# Replacing side chains in a minibinder against a bacterial RES domain-containing protein

The binder covers a mostly helical surface of a bacterial RES domain-containing protein. Valine, leucine and alanine side chains form a nonpolar strip there, bordered by loops and charged residues.

Target sequence: MRAFRLCRSSYPAYDGEGARRVGGRWNSKGVPVLYMSENRSLAVLEVLVHLSGTLPDKYLLGAADIPDEVAIERIADEDLPVGWSALSPGEQVATRLLGDAWVARQRSAVLSVPSVILGERNYVLNPAHSDFARIEFAQPETFRFDLRLISREPPLTDKEAHREPV

Starting binder, 88 residues: QDVDIDDEDFLEEAQEAFLQLYRELVELVGDGNEEDEELADQFLKRMIRAIQELFRDADDEEDFEIKYEQMEEMFQDLIDEVAEKKEQ

Predicted complex (target, then binder):
């Protein structure tokens, strides 16, 4: 299968150091992992939701081919922590522990997890697992956001709210 | 939201402590024995519920510490019980 990652061009695309330094939903600080997404659009959205109104850097779109012989562990829906998708700091603790436990067990190089943004999959890769060396990483390609995705507008006045929101 | 449990150092310390307890269990149960895998999975599920309840229910930092210490002791007792079983 193939997975995708959007990252800033000033950092190596596939080394897992960003996640180790700051943590993520599925890893605590100090636990090196690599986050990837099921498709390019999801990889873009996962970055986009964290952008502020200023866009300082160029981005790279990376890809990985995960051979069929590499096991992928999946978190089943019934095993997800309650409120895994919606809560602020407390909820991330539960999913971080779940991901950290997966790293500690060394059962697979790849963990399939749900995306909070869309009903699709993200993947967490463990660089310390022996099967990680079997994953084939593509040369990252230059990516630029369409500026309409990142611009912020002031809140509409009552007179400018012609368009119905959802 | 919320309460005043957004001290980043405090949250990081609690998470690291729970991860250390889980690592102790994993070292103790060891390999891919099916019974040991189920034990590790049950332990992890209990830890996740416990930490979620702790962050949900704690009123302030002092209450958090009291509940945390009780949970840590409970999990350490479970690890000790597993250690005794492994000696049979």
């Amino acid at each position: 299968m193939r997975a995708f990652r959007l990252c800033r061009s000033s950092y190596p695309a596939y080394d897992g150091e960003g996640a180790r330094r700051v943590g993520g939903r599925w890893n605590s600080k100090g636990v090196p992992v690599l986050y990837m997404s099921e498709n390019r659009s999801l990889a873009v959205l996962e970055v986009l939701v964290h952008l502020s109104g200023t866009l300082p850097d160029k981005y790279l779109l990376g890809a990985a081919d995960i051979p069929d012989e590499v096991a992928i562990e999946r978190i089943a829906d019934e095993d997800l922590p309650v409120g895994w998708s919606a809560l602020s700091p407390g909820e991330q603790v539960a999913t971080r522990l779940l991901g950290d436990a997966w790293v500690a067990r060394q059962r697979s190089a790849v963990l399939s997890v749900p995306s909070v943004i869309l009903g699709e999959r993200n993947y967490v890769l463990n660089p310390a697992h022996s099967d990680f060396a079997r994953i084939e990483f593509a040369q990252p390609e230059t990516f630029r956001f369409d500026l309409r995705l990142i611009s912020r507008e002031p809140p509409l006045t009552d007179k400018e709210a012609h368009r119905e929101p959802v | 939201q919320d309460v005043d449990i957004d001290d980043e150092d405090f949250l990081e310390e609690a998470q690291e402590a729970f991860l250390q307890l889980y690592r102790e269990l994993v070292e103790l149960v060891g390999d891919g024995n099916e019974e040991d895998e189920e034990l590790a999975d049950q332990f992890l599920k209990r830890m996740i519920r416990a930490i979620q309840e702790l962050f949900r229910d704690a009123d302030d930092e002092e209450d958090f510490e009291i509940k945390y210490e009780q949970m840590e002791e409970m999990f350490q007792d479970l690890i000790d019980e597993v250690a005794e079983k492994k000696e049979q």

All structures and effects on binding described here are computed, not measured in a laboratory.

Helices 1 and 2 of the binder lie against the strip, which includes the target's Val93, Leu97, Leu98 and Ala101. Each step makes one or more replacements in the reference, meaning the best design so far, and is judged against it.

## Step 1: E37A and I48Q

On binder helix 2, Glu37 grazes the target's Arg105 and Arg107, while Ile48 rests against its Pro81, Leu97 and Leu98. With alanine and glutamine in their respective places, predicted affinity decreases sharply, and both replacements are discarded. The binder can no longer be placed reliably on the target. A polar amide probably suits the nonpolar patch poorly, but this step cannot apportion the blame.

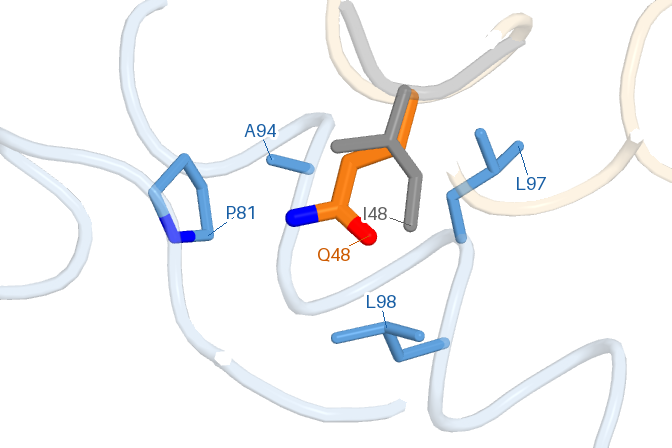
I48Q, with the old side chain gray, the new one orange, and target Pro81, Ala94, Leu97 and Leu98 blue. Each close-up shows one of several predicted models, with close polar atoms joined by dashes; the text follows the consensus of the predictions, so the two can differ.

## Step 2: Q52G

Gln52, on binder helix 2, hydrogen-bonds to the backbone of target Val82 and touches Ala94. Glycine is predicted to be beneficial, and Q52G enters the reference. Gly52 makes no lasting contact, but binder Leu11, Phe18 and Leu19 now reach target Pro89, Val93 and Leu97, respectively, while binder Tyr22 leaves target Ala104. Removing the side chain may let the helices settle differently.

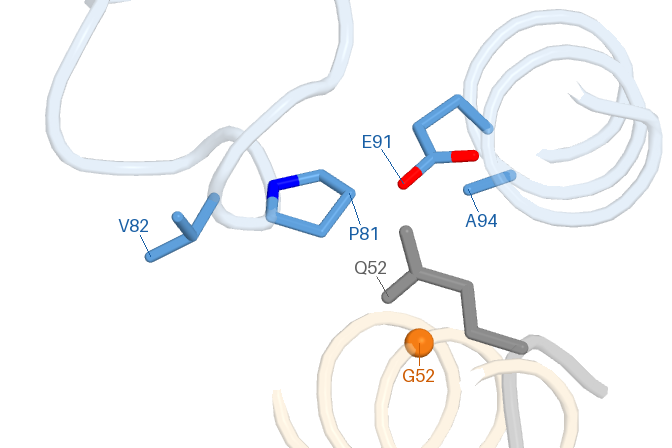
Q52G beside target Pro81, Val82, Glu91 and Ala94.

## Step 3: F18Y

Tyrosine adds a hydroxyl to Phe18 of binder helix 1, which lies against target Val93. The modelled interface deteriorates, so phenylalanine stays. The new ring meets target Leu97 instead; binder Gln15 gains a hydrogen bond to target Arg96, and binder Val26 loses target Arg105. The hydroxyl may be costly to accommodate among nonpolar neighbours.

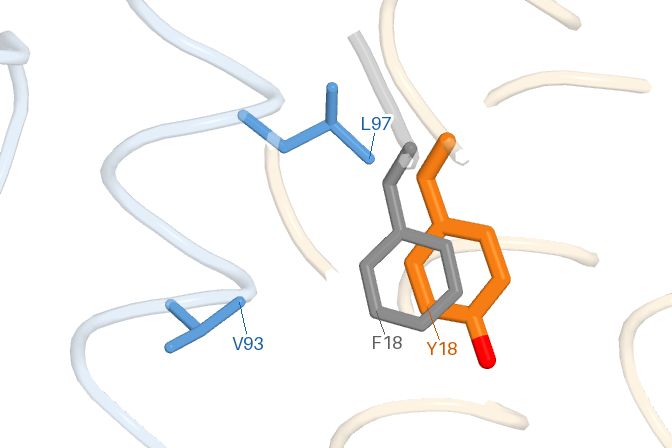
F18Y with target Val93 and Leu97.

## Step 4: V26L

Val26 of binder helix 1 touches target Arg105. With leucine here, predicted binding is stronger, and V26L is carried forward. The partner is still Arg105, so the contacts alone do not explain the gain. Leucine's longer reach and greater preference for helices may contribute.

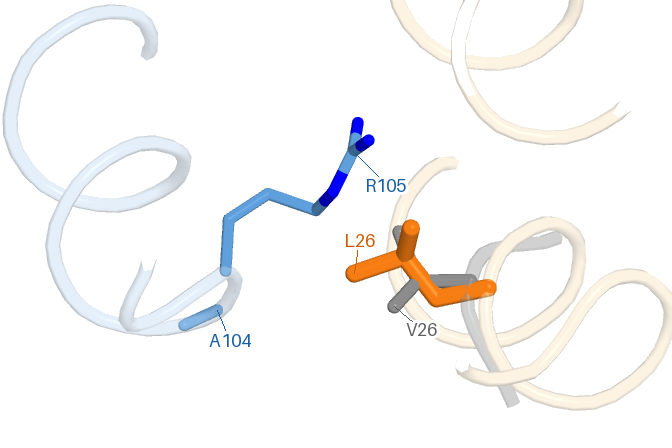
V26L near target Ala104 and Arg105.

## Step 5: E37L

Binder Glu37, in marginal contact with target Arg105 and Arg107, becomes leucine. The replacement is expected to hurt badly and is dropped. No dependable bound arrangement emerges. A negative charge near these arginines seems to matter more than the light contact suggests.

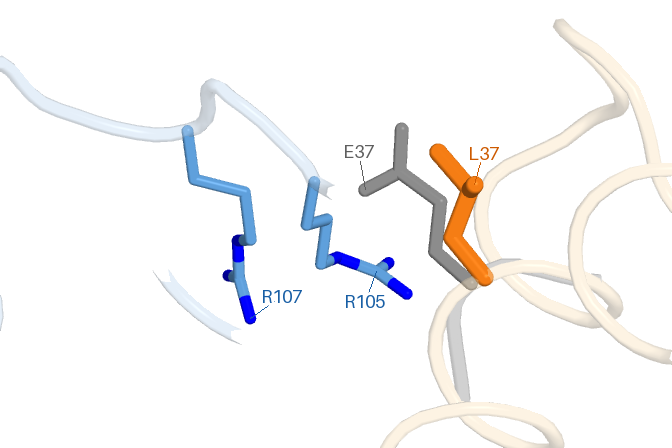
E37L beside target Arg105 and Arg107.

## Step 6: Q15N and L26H

On binder helix 1, asparagine replaces Gln15, which touches target Val93 and Arg96, and histidine replaces Leu26, which touches target Arg105. Predicted affinity decreases, and the reference stands. Both positions keep their partners, and Asn15 even adds a hydrogen bond to target Ser28. The contacts reveal neither the cause nor which replacement is responsible.

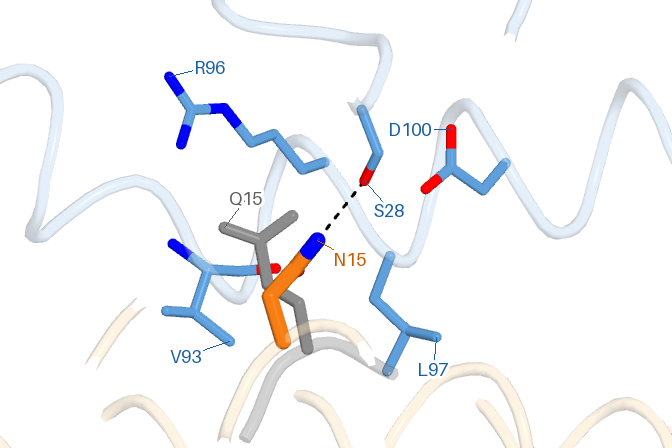
Q15N among target Ser28, Val93, Arg96, Leu97 and Asp100.

## Step 7: R23E

This replacement reverses the charge of Arg23, a residue of binder helix 1 that only brushes target Ala104. It is predicted to be neutral and is not retained. Glutamate makes the same faint contact, suggesting that the position is too peripheral for its charge to matter much.

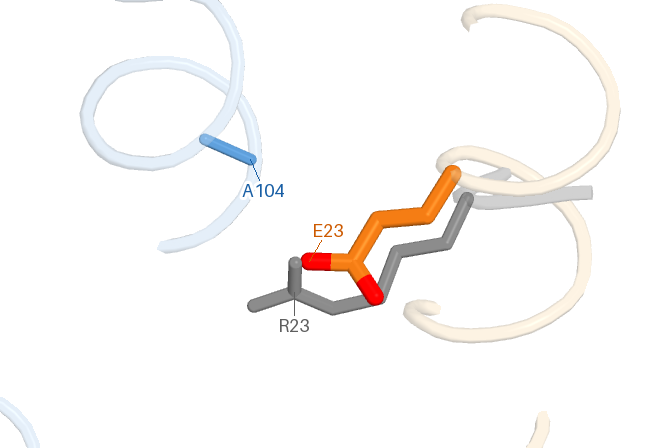
R23E near target Ala104.

## Step 8: Y22F

Tyr22 of binder helix 1 lies against target Ala101 and Arg105 and hydrogen-bonds to the latter. When phenylalanine takes its place, the modelled interface improves, giving a new reference. The ring keeps both partners without the hydrogen bond. Binder Leu26 gains target Ala104, while binder Ile51 loses target Ala94. The ring's fit apparently counts for more than the hydroxyl, whose bond may not repay the cost of shedding water.

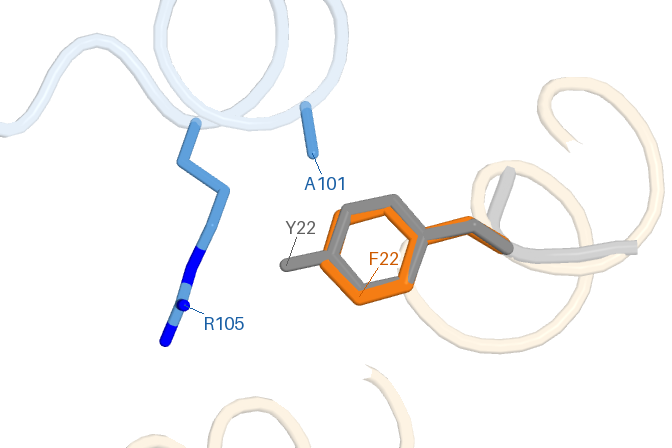
Y22F with target Ala101 and Arg105.

## Step 9: L19M

Methionine replaces Leu19 of binder helix 1, a neighbour of target Leu97 and Asp100. Predicted binding is about the same, so leucine remains. Met19 keeps both contacts and extends to target Ala101, but the cost of ordering a more flexible side chain may offset that addition.

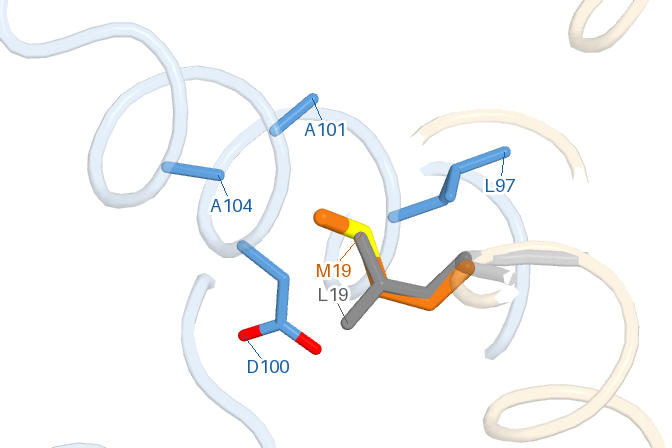
L19M among target Leu97, Asp100, Ala101 and Ala104.

## Step 10: E37F

In the current reference, binder Glu37 forms salt bridges with target Arg105 and Arg107, plus a backbone hydrogen bond to Arg105. Phenylalanine is predicted to be strongly deleterious and is rejected. The binder's position becomes uncertain, plausibly because an uncharged ring cannot replace those ion pairs.

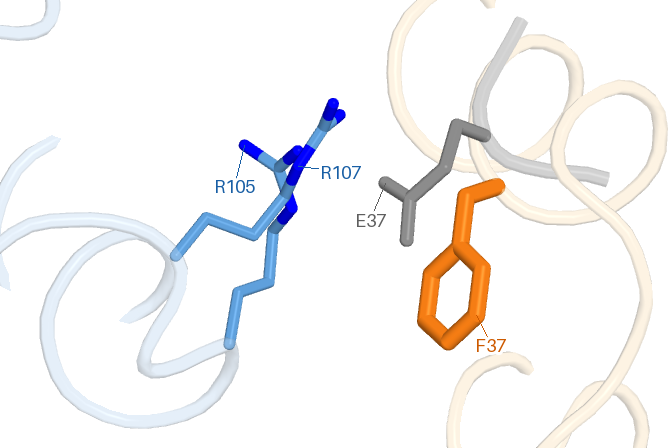
E37F beside target Arg105 and Arg107.

## Step 11: F22E

Binder Phe22, whose ring meets target Ala101 and Arg105, becomes glutamate. Predicted binding is far weaker, and the ring is kept. Glu22 touches target Leu97 and Ala101 and brings its charge close to Asp100, making repulsion and poorer nonpolar packing likely causes. Binder Glu8 and Glu12 also lose their salt bridges to target Lys29, and binder Gln15 no longer rests on target Arg96.

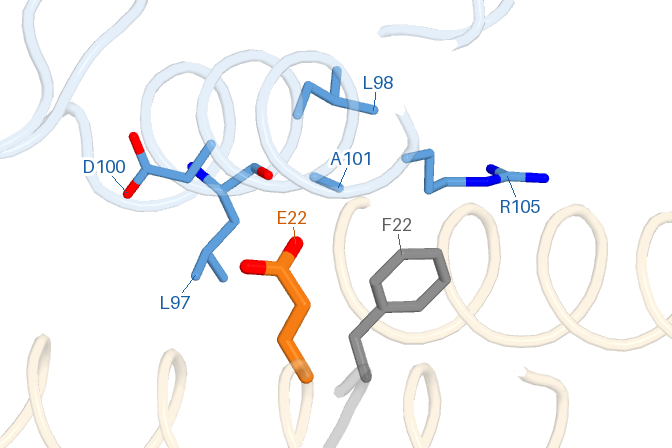
F22E among target Leu97, Leu98, Asp100, Ala101 and Arg105.

## Step 12: E37W

Tryptophan is tried in place of binder Glu37, the ionic partner of target Arg105 and Arg107. The modelled interface deteriorates severely, leaving the reference unchanged. Trp37 leans on Arg105, but the salt bridges and backbone hydrogen bond disappear, as does the bridge from binder Glu8 to target Lys29. Bulk appears to be a poor substitute for complementary charge.

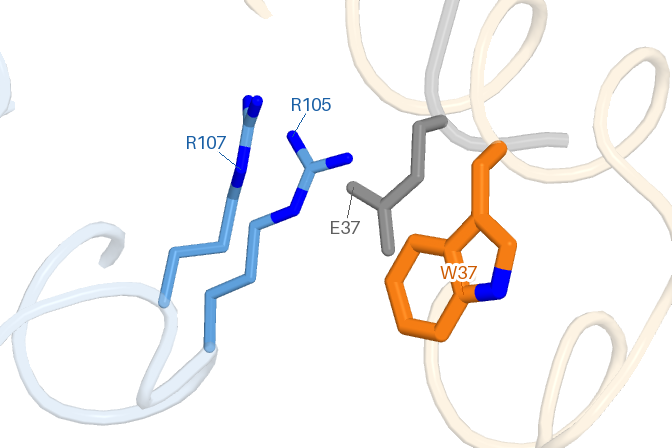
E37W with target Arg105 and Arg107.

## Step 13: F55Q and R56Y

On binder helix 2, Phe55 covers target Pro89, Gly90 and Val93, whereas Arg56 has no consistent partner. They become glutamine and tyrosine, respectively. Predicted affinity increases, and both join the reference.

Gln55 hydrogen-bonds to the backbone of target Glu91, and Tyr56 rests on target Val82. Binder Glu8, Leu11 and Ile51 gain target Gly90, Val93 and Ala94, respectively, while Leu11 leaves Pro89 and the salt bridges to target Lys29 vanish. The new contacts presumably outweigh the losses, though neither replacement can be credited alone.

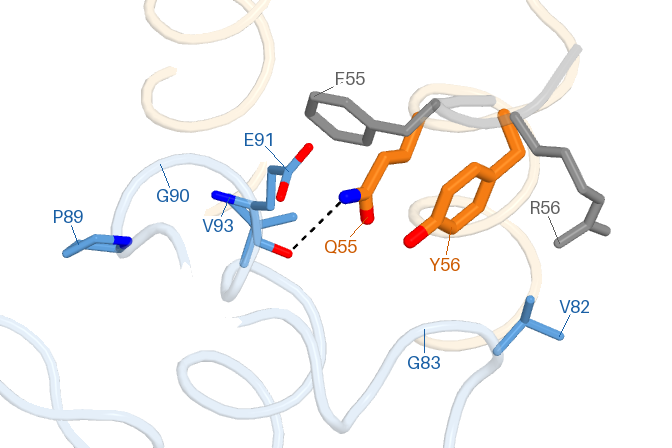
F55Q and R56Y with target Val82, Gly83, Pro89, Gly90, Glu91 and Val93.

## Step 14: L19M

Binder Leu19 still touches target Leu97 and Asp100 when methionine is tried in this newer reference. The replacement is expected neither to help nor to hurt, and is left out. Met19 again adds target Ala101, suggesting that leucine already supplies the useful packing.

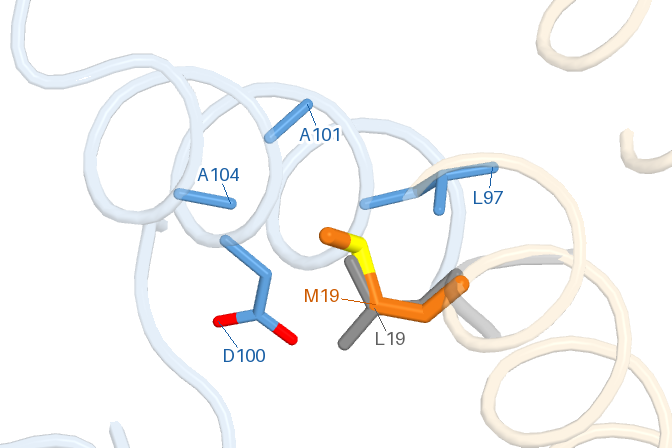
L19M beside target Leu97, Asp100, Ala101 and Ala104.

## Step 15: E37D

Aspartate shortens binder Glu37, which pairs with target Arg105 and Arg107, by one methylene group. Predicted affinity is essentially unchanged, and glutamate stays. Asp37 retains the salt bridge and backbone hydrogen bond to Arg105 but loses the bridge to Arg107. Set beside the uncharged replacements, this implies that charge matters more than length.

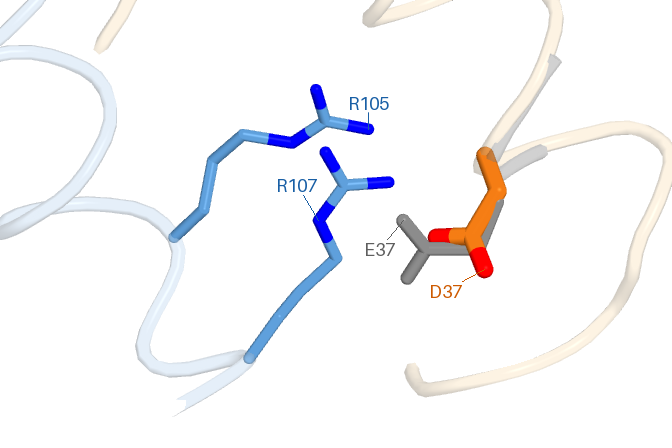
E37D near target Arg105 and Arg107.

## Step 16: D41G and K45F

On binder helix 2, glycine replaces Asp41, which forms salt bridges with target Arg105 and Arg107, and phenylalanine replaces Lys45, which skims target Asp79. The pair is predicted to be highly deleterious and is discarded.

Gly41 scarcely reaches Arg105, and Phe45 lies against Asp79. Binder Tyr56 gains a hydrogen bond to the backbone of target Gly83, while binder Leu44 loses target Leu98. The missing salt bridges are a plausible cause, but a loosened helix or a ring beside an acid could also contribute.

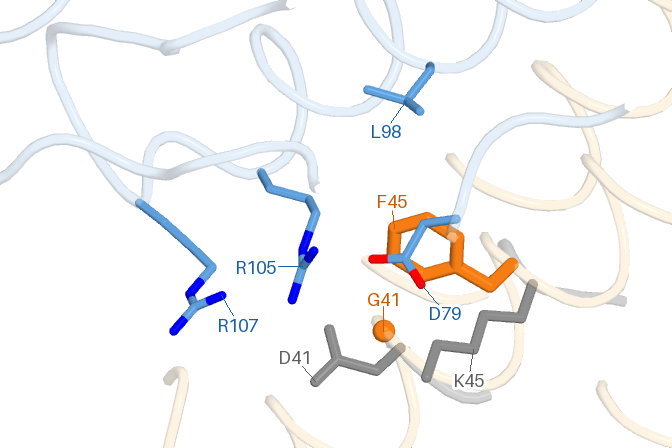
D41G and K45F with target Asp79, Leu98, Arg105 and Arg107.

## The resulting design: Y22F, V26L, Q52G, F55Q and R56Y

The reference from step 13 is the best design overall. Its predicted binding is much stronger than that of the starting binder, and its interface is modelled with confidence.

Final sequence: QDVDIDDEDFLEEAQEAFLQLFRELLELVGDGNEEDEELADQFLKRMIRAIGELQYDADDEEDFEIKYEQMEEMFQDLIDEVAEKKEQ

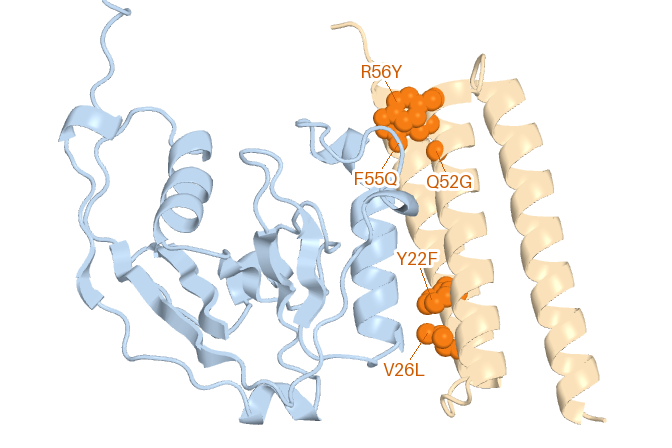
The whole final complex, with the target pale blue, the binder pale orange, and side chains that differ from the start as orange spheres.

## What this target wants from a binder

The predictions favor a nonpolar face over the target's strip from Val93 to Ala104. The binder supplies it through Leu11, Phe18, Leu19, Phe22 and Leu26 on helix 1, and Leu44, Ile48 and Ile51 on helix 2. Phenylalanine is preferred to tyrosine at positions 18 and 22, and leucine to valine at 26, while 19 accepts leucine or methionine.

They also favor acids opposite target Arg105 and Arg107. Binder position 37 takes glutamate or aspartate, and Asp41 probably serves a similar role, although it is changed only as part of a pair. The salt bridges to target Lys29 appear more expendable.

Elsewhere on the binder, Gln15 hydrogen-bonds to target Ser28 and Arg96. Glycine is preferred to glutamine at 52, and Gln55 with Tyr56 is favored as a pair, engaging the target's Glu91 backbone and Val82.

The predictions argue most clearly against hydrophobic residues at binder position 37 and an acid at 22, near target Asp100. The combinations E37A with I48Q, D41G with K45F and, less severely, Q15N with L26H are also disfavored.